The binder covers a set of strands and their neighbouring loops on a DUF4367 domain-containing protein from Halobacillus. This surface mixes acidic and basic side chains with aromatic and aliphatic ones, and one loop offers exposed backbone for hydrogen bonding.

Target sequence: MKKWIVPLLLIVVAGCSSETKASDASTLNDSKVDQLAASLEYDVQLPTKFPFDLERVDADIDSNNQQLNIHISNKKHGVVDVFIVEGPVTYEGASFEDVVTAKGNNISLRTKETNQTARWESKGIHYQVSSLSFEGQTQLSQDQFLSIVDHFE

Starting design, an 88-residue minibinder: MPIKIKKIGGSSFLEIDLPKGSPLFNYVKEKLGEDIDDKDGLYLVVQVFPDYAKVVVHVRDGKDEDNPNRIYDSFFIKIEELKELLKQ

Folding the sequences together gives this model.
């Protein structure tokens, strides 16, 4: 079977990544994220601090529903995927547990072996954060993951 | 398998129909670990990053519904596995 390791550089491409600023590597301070968030028809909170250094930040907007997507990665820990959209989101299949974070935020949490997902709504805006780690990477602890949720501003 | 590519600010998304009984439908059913045979109008939106792909299973509403955010579930796969998904 031809599962090539040939560079499947699916060009993700095009205009995707911002480099993390050197002076505070665990804080999200990214001009593309700020520009995209400012272009939305609604006001959003953004994740501001992470329990790891941000090595790559990508962001985009799905213009169909004005959904903001933020992809944050670190070689050691894997990825944090953020999606933000105005209005109700209906989840028809997933089973989540209600949790109160250390800062008192009410969220829905699902934990799987290599994947943690948190969902919440605030002022009519839906937020989802996922953390996932692949083989050879170190998964965030639940406390580390929930600290990301508690630093949306 | 009809795949649509949207480019927005340099980003690409794949929209993939998910007809019942197709090999891709069965692949998604296995990834979710759920019986979805009674669900109509499912389709995939796939976002590709350098090291993974995000697969969102959307529910199409046949009515002119103002809630475009009907999501059945989502999952993540490594880029290497994306070929398996696209093979059906």
């Amino acid at each position: 079977m031809k599962k090539w390791i040939v560079p499947l550089l699916l060009i993700v491409v095009a205009g995707c990544s911002s480099e993390t600023k050197a002076s505070d590597a665990s804080t999200l301070n990214d001009s593309k994220v700020d520009q995209l968030a400012a272009s939305l028809e609604y006001d959003v909170q953004l994740p501001t601090k992470f329990p790891f250094d941000l090595e790559r930040v990508d962001a985009d907007i799905d213009s169909n529903n004005q959904q903001l997507n933020i992809h944050i990665s670190n070689k050691k820990h894997g990825v944090v995927d953020v999606f933000i959209v105005e209005g109700p989101v209906t989840y028809e299949g997933a089973s989540f547990e209600d949790v109160v974070t250390a800062k008192g935020n009410n969220i829905s949490l699902r934990t799987k072996e290599t994947n943690q997902t948190a969902r919440w709504e605030s002022k009519g805006i839906h937020y989802q954060v996922s953390s996932l780690s692949f083989e050879g990477q170190t998964q965030l602890s639940q406390d580390q993951f929930l600290s990301i949720v508690d630093h949306f501003e | 398998m009809p795949i649509k590519i949207k480019k927005i600010g340099g980003s690409s998304f794949l929209e993939i129909d998910l007809p019942k009984g197709s090999p891709l439908f069965n692949y998604v059913k296995e990834k979710l670990g759920e019986d979805i045979d009674d669900k109509d109008g499912l389709y995939l939106v796939v976002q590709v990053f350098p090291d993974y792909a995000k697969v969102v299973v959307h529910v199409r509403d046949g009515k002119d519904e103002d809630n475009p955010n009907r999501i059945y579930d989502s999952f993540f796969i490594k880029i290497e596995e994306l070929k398996e998904l696209l093979k059906q």

Every structure and every effect on binding described here comes from computation, not experiment. Each step makes substitutions in the parent, the best design so far, and is compared with it.

## Step 1: positions 73 and 84

The binder's strand residue Asp73 forms a salt bridge with target Arg110, while its helical Glu84 has no steady contact. What's the verdict on D73I+E84I?

Unfavourable, with weaker predicted binding. No reliable pose emerges, so new contacts cannot be read. Isoleucine cannot pair with arginine, a plausible cost, though either substitution could be responsible.

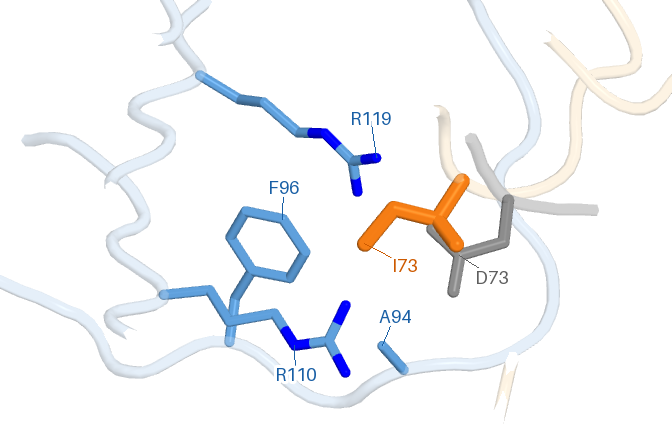
D73I near target Arg110 and Arg119, with the old side chain gray, the new one orange and target residues blue. The close-ups each come from a single predicted structure, whose polar contacts are dashed; a bond that most other predictions lack is treated as absent in the text.

## Step 2: positions 51 and 73

D51S+D73S replaces the same Asp73 and the binder's loop residue Asp51, which grazes target Phe134. Variant and parent are predicted to bind about equally: true or false?

False; the variant is predicted to bind worse, and its placement is uncertain. Serine is polar but uncharged, so losing the salt bridge may again matter, although D51S could contribute.

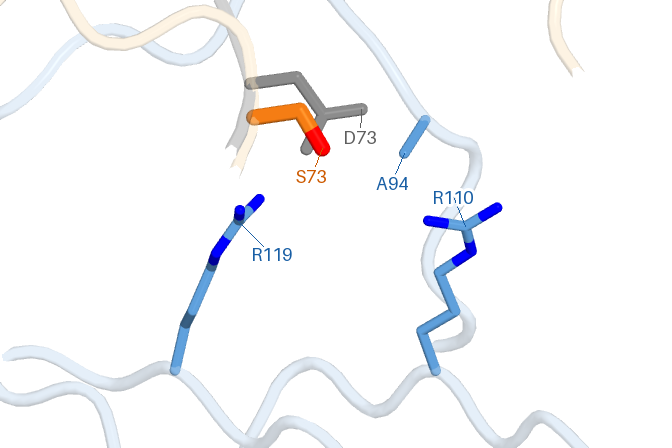
D73S beside target Ala94, Arg110 and Arg119.

## Step 3: positions 33 and 49

The binder's Gly33 lies in a loop without steady contact, and its strand residue Phe49 rests against target His71. Does G33E+F49Y leave predicted binding better or worse?

Better, and this becomes the parent. Tyr49 keeps the His71 packing, Glu33 brushes target Lys112, and binder Gln47 loses its hydrogen bond to target Asp60. An acid near lysine may help, but these contacts do not clearly explain the gain or assign it to either substitution.

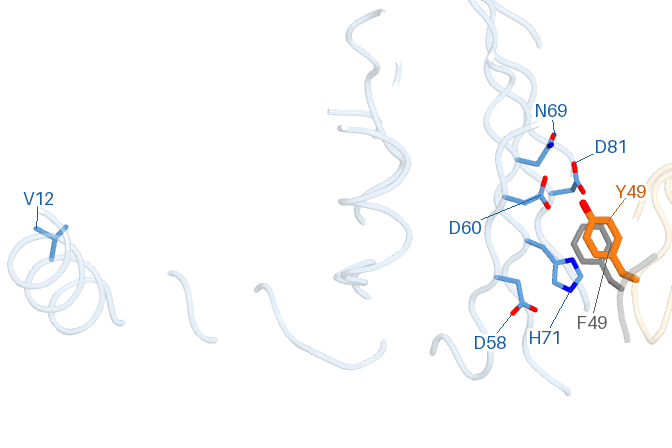
F49Y among target Asp60, Asn69, His71 and Asp81.

## Step 4: positions 13, 69 and 76

Binder Phe13 lightly touches target Asp60, Asp62 and Asn69. The binder's own Asn69, in a loop, hydrogen-bonds to target Asn65 and the backbone of Pro88 and Thr90, and lies against Val89. Binder Phe76 covers target Asp81, Ser130 and Leu132. Which way does F13S+N69D+F76P move predicted binding?

Downward. Ser13 and Asp69 have no steady contacts, and Pro76 sits against target Leu132 and Phe134. Losing the asparagine's network and putting proline in a strand are both likely costs, inseparable here.

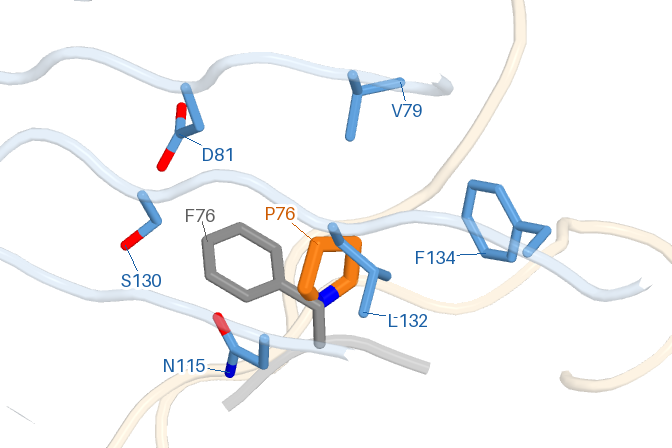
F76P with target Asp81, Ser130, Leu132 and Phe134.

## Step 5: position 32

The binder's loop residue Leu32 only skims target Lys112. How does L32T compare with the parent in predicted affinity?

It falls short. Thr32 still skims Lys112, but binder Tyr52 loses its hydrogen bond to target Asp81, binder Tyr72 its backbone bond to target Gly93, and binder Asp73 a salt bridge to target Arg119. The effect seems indirect, perhaps through the loop's shape.

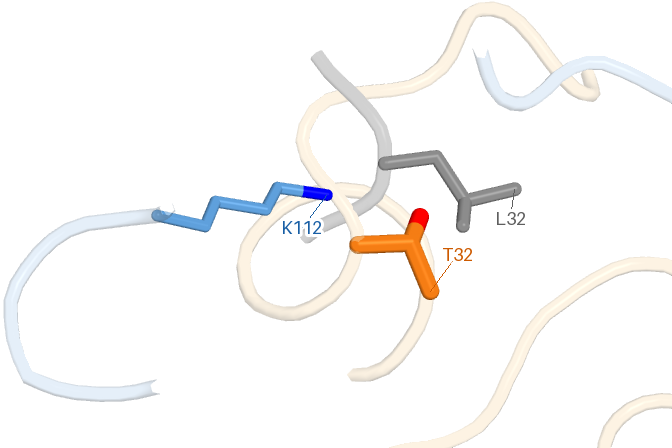
L32T next to target Lys112.

## Step 6: positions 47 and 72

On the binder's strands, Gln47 grazes target Gln67 and Asn69, while Tyr72 lies against target Glu92 and Gly93 and pairs backbones with Gly93. What's the verdict on Q47H+Y72S?

Unfavourable: modelled binding weakens. His47 just reaches target Asn69, Ser72 just reaches Glu92, and binder Tyr52 loses a hydrogen bond to target His71. Removing the broad ring from the target's loop is a likely cost, though Q47H may share the blame.

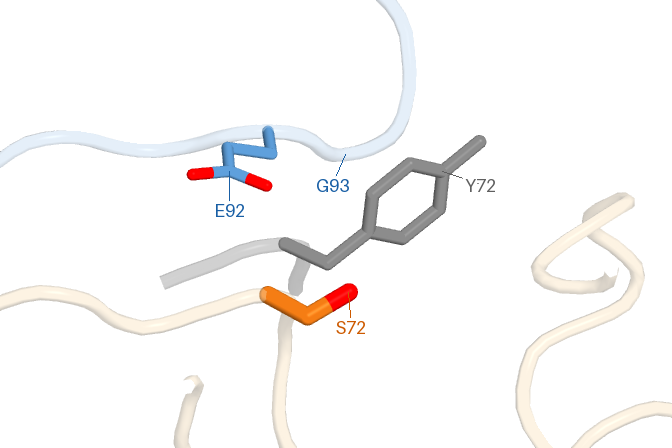
Y72S beside target Glu92 and Gly93.

## Step 7: position 59

The binder's strand residue Val59 sits against target Glu92. V59L and the parent are predicted to bind about equally: true or false?

True, and the parent stays. Leu59 makes the same contact, suggesting room for either aliphatic side chain. Binder Asp73 loses its salt bridge to target Arg119 without evident cost.

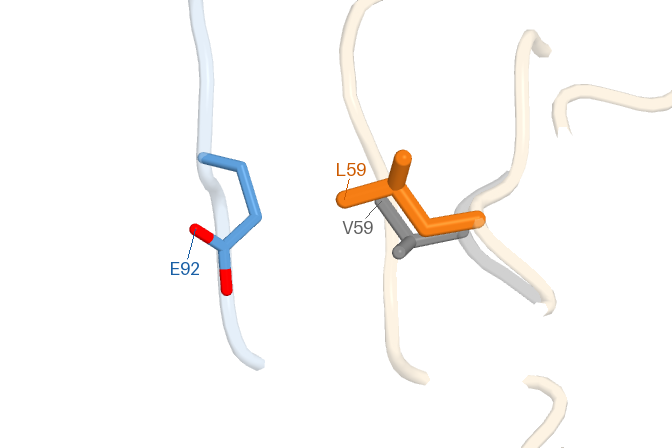
V59L against target Glu92.

## Step 8: positions 12, 34 and 47

In the binder's loops, Ser12 has no steady contact and Glu34 brushes target Gly93, Ala94 and Ser95. Binder Gln47 still grazes target Gln67 and Asn69. Is predicted binding better or worse with S12N+E34G+Q47R?

Better, and all three are carried forward. Arg47 forms salt bridges with target Asp60 and Asp62, Gly34 just touches Gly93, and Asn12 makes no steady contact. Binder Glu33 also gains a salt bridge to target Arg110. A long, positive side chain suits the aspartates, although this step cannot single it out.

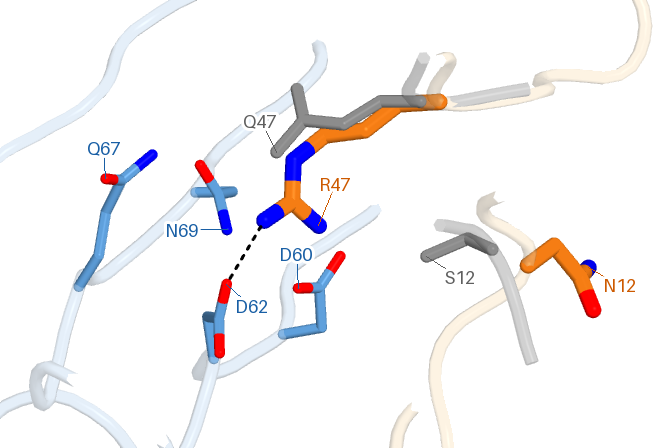
Q47R and S12N, with target Asp60, Asp62, Gln67 and Asn69.

## Step 9: positions 33 and 74

Binder Glu33 pairs with target Arg110, and the binder's strand residue Ser74 lightly touches target Tyr91 and Arg110. In which direction does E33A+S74T shift predicted binding?

Downward. Ala33 has no steady contact, while Thr74 makes a backbone hydrogen bond to Arg110. The lost charge pair may outweigh that bond, but neither substitution is tested alone.

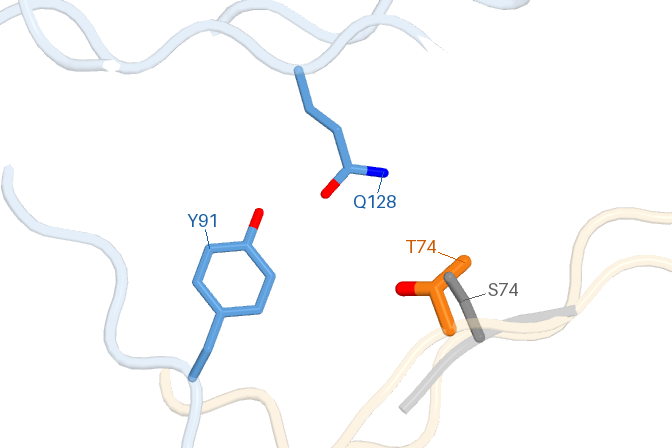
S74T near target Tyr91 and Gln128.

## Step 10: positions 32, 72 and 73

Binder Leu32 now lacks steady contact, Tyr72 lies along target Glu92 and Gly93, and Asp73 pairs with target Arg110. How does the expected affinity of L32I+Y72R+D73F compare with the parent's?

It falls far short, and the pose shifts. Ile32 has no steady contact, Arg72 forms a salt bridge with Glu92 but lacks the Gly93 contacts, and Phe73 only grazes Glu92. The new charge pair apparently cannot make up for the lost backbone pairing and Arg110 bridge.

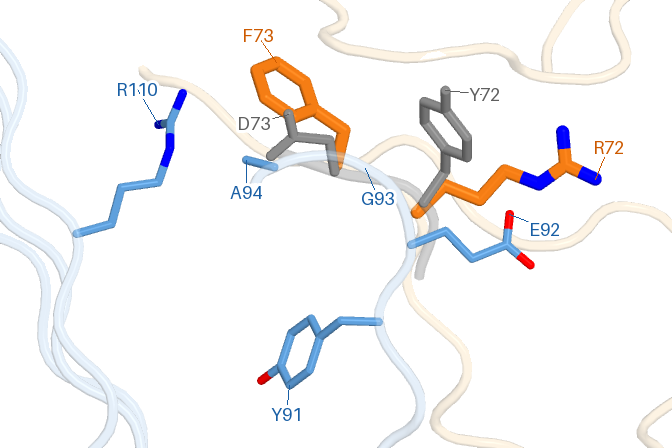
Y72R and D73F with target Glu92, Gly93 and Arg110.

## Step 11: positions 70, 73 and 76

The binder's loop residue Arg70 packs and pairs with target Glu92, and binder Asp73 pairs with target Arg110. Binder Phe76 covers target Asp81, Asn115, Ser130 and Leu132. What's the verdict on R70H+D73Y+F76Q?

Strongly unfavourable, with much weaker predicted binding and no dependable pose. Giving up charge pairing and aromatic packing together probably removes too much, though the individual costs are unknown.

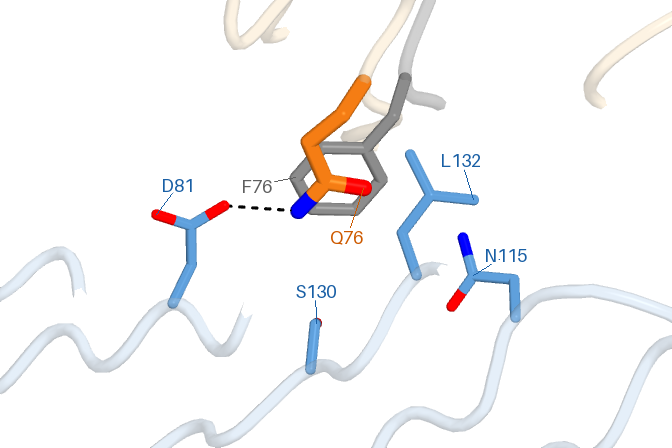
F76Q among target Asp81, Asn115, Ser130 and Leu132.

## Step 12: positions 32, 49 and 77

Binder Tyr49 rests on target His71, while binder Leu32 and the strand residue Ile77 have no steady target contact. L32I+Y49F+I77H is predicted to bind about as well as the parent: true or false?

False; it is predicted to bind far worse and cannot be placed with confidence. The contacts do not explain this, since phenylalanine meets His71 in the starting design. Changing Leu32 or Ile77 might disturb the binder's own packing.

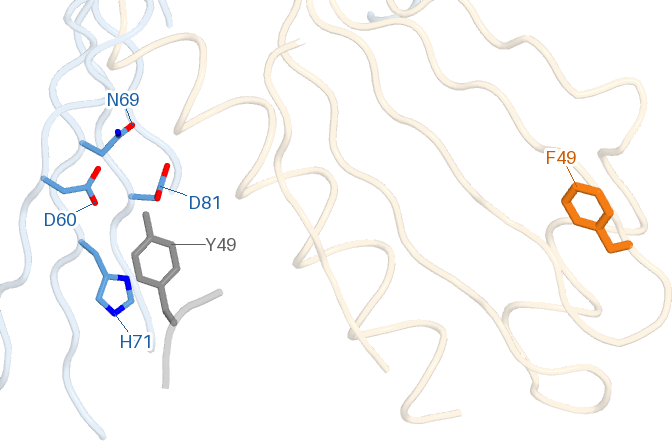
Y49F laid onto the parent's pose, near target Asp60, Asn69, His71 and Asp81.

## Step 13: position 47

Binder Arg47 forms salt bridges with target Asp60 and Asp62. Does R47F make predicted binding better or worse?

Worse. Phe47 merely brushes target Asp62, Gln67 and Asn69. This lone substitution suggests that the acidic patch rewards positive charge more than bulk.

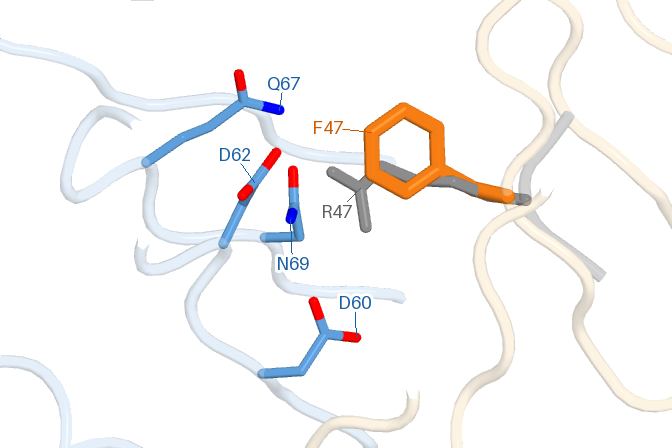
R47F facing target Asp60, Asp62, Gln67 and Asn69.

## Step 14: position 74

Binder Ser74 makes only slight contact with target Tyr91 and Arg110. Which way does S74E move predicted binding?

Upward, making this the parent. Glu74 hydrogen-bonds to target Tyr91 and Gln128 and lies against the tyrosine ring, while binder Glu33 gains a hydrogen bond to the backbone of target Ser95. Glutamate probably reaches partners too distant for serine or threonine.

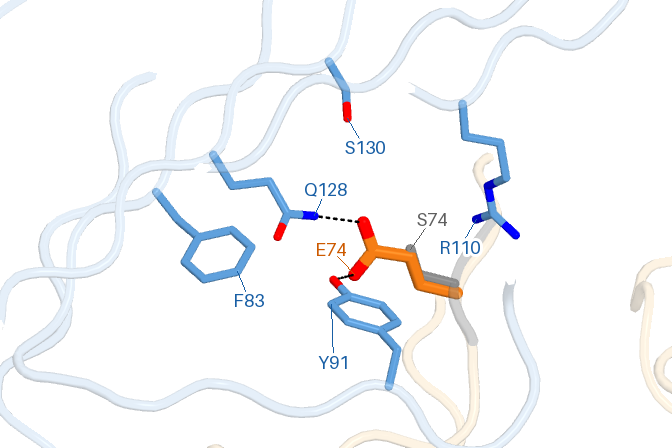
S74E with target Tyr91, Arg110 and Gln128.

## Step 15: positions 64, 70 and 79

Binder Arg70 packs and pairs with target Glu92; the binder's loop Asp64 and helical Ile79 have no steady contacts. How does D64E+R70K+I79R compare with the parent in predicted affinity?

It matches closely and is not kept. Glu64 and Arg79 make no steady contact, and Lys70 only grazes target Thr90. Binder Lys39 now forms a salt bridge with Glu92, which may compensate.

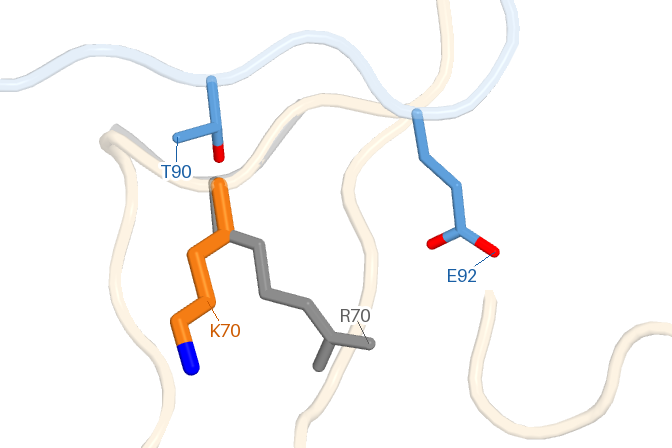
R70K near target Thr90 and Glu92.

## Step 16: position 47

In this parent, binder Arg47 pairs with target Asp60 and lies against target Asn69. What's the verdict on R47L?

Unfavourable, with weaker computed binding. Leu47 scarcely reaches that asparagine and cannot form a salt bridge. As with phenylalanine, a hydrophobic side chain seems a poor match for the aspartates.

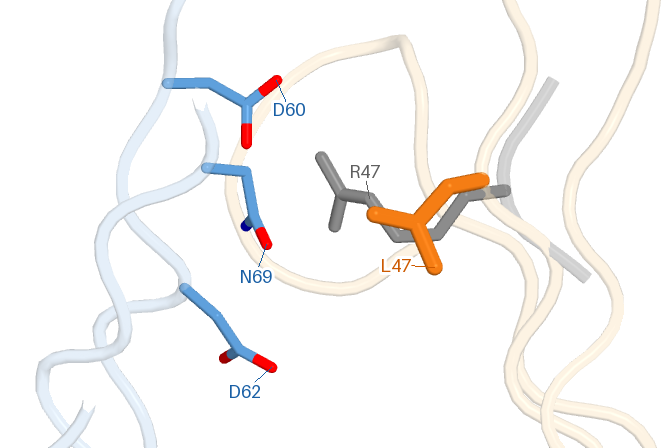
R47L beside target Asp60, Asp62 and Asn69.

## What the target favours

The best design comes from step 14 and carries S12N+G33E+E34G+Q47R+F49Y+S74E. It is predicted to bind far better than the start, with a confidently modelled interface.

Final sequence: MPIKIKKIGGSNFLEIDLPKGSPLFNYVKEKLEGDIDDKDGLYLVVRVYPDYAKVVVHVRDGKDEDNPNRIYDEFFIKIEELKELLKQ

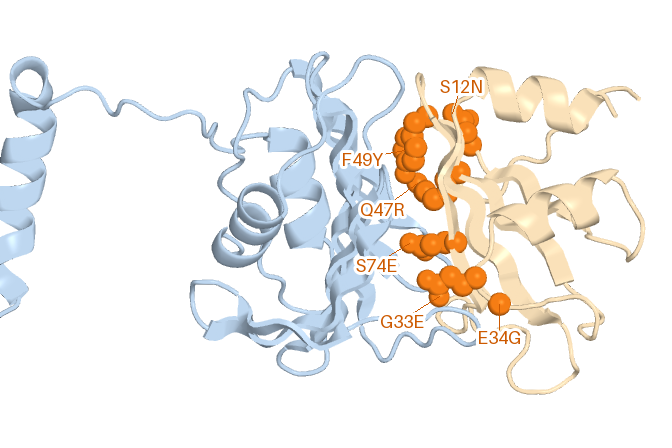
The final complex, with the target pale blue, the binder pale orange and side chains that differ from the start as orange spheres.

The predictions favour a binder whose backbone at positions 69, 71 and 72 pairs with the target's loop from Thr90 to Gly93, with Asn69 adding hydrogen bonds and Tyr72 a broad ring. Further aromatics cover the target's strands: binder Tyr49 on His71, Tyr52 on His71, Val79 and Leu132, and Phe76 on Asp81, Ser130 and Leu132. Binder Lys54 pairs with target Asp81. These roles rest on modelled contacts and combined substitutions.

The clearest predicted preferences, from single substitutions, are arginine at binder position 47, facing target Asp60 and Asp62, and glutamate at 74, reaching target Tyr91 and Gln128. Acids at binder positions 33 and 73 also appear to suit target Arg110: every variant that removes one fares worse, though always with other changes. Position 59 accepts valine or leucine, and lysine at 70 is tolerated where binder Lys39 takes over target Glu92.

The predictions argue against hydrophobic side chains at binder position 47, removing those acids, and stripping the rings from 72 or 76. They also urge caution at Leu32, where threonine weakens modelled binding despite little direct contact with the target.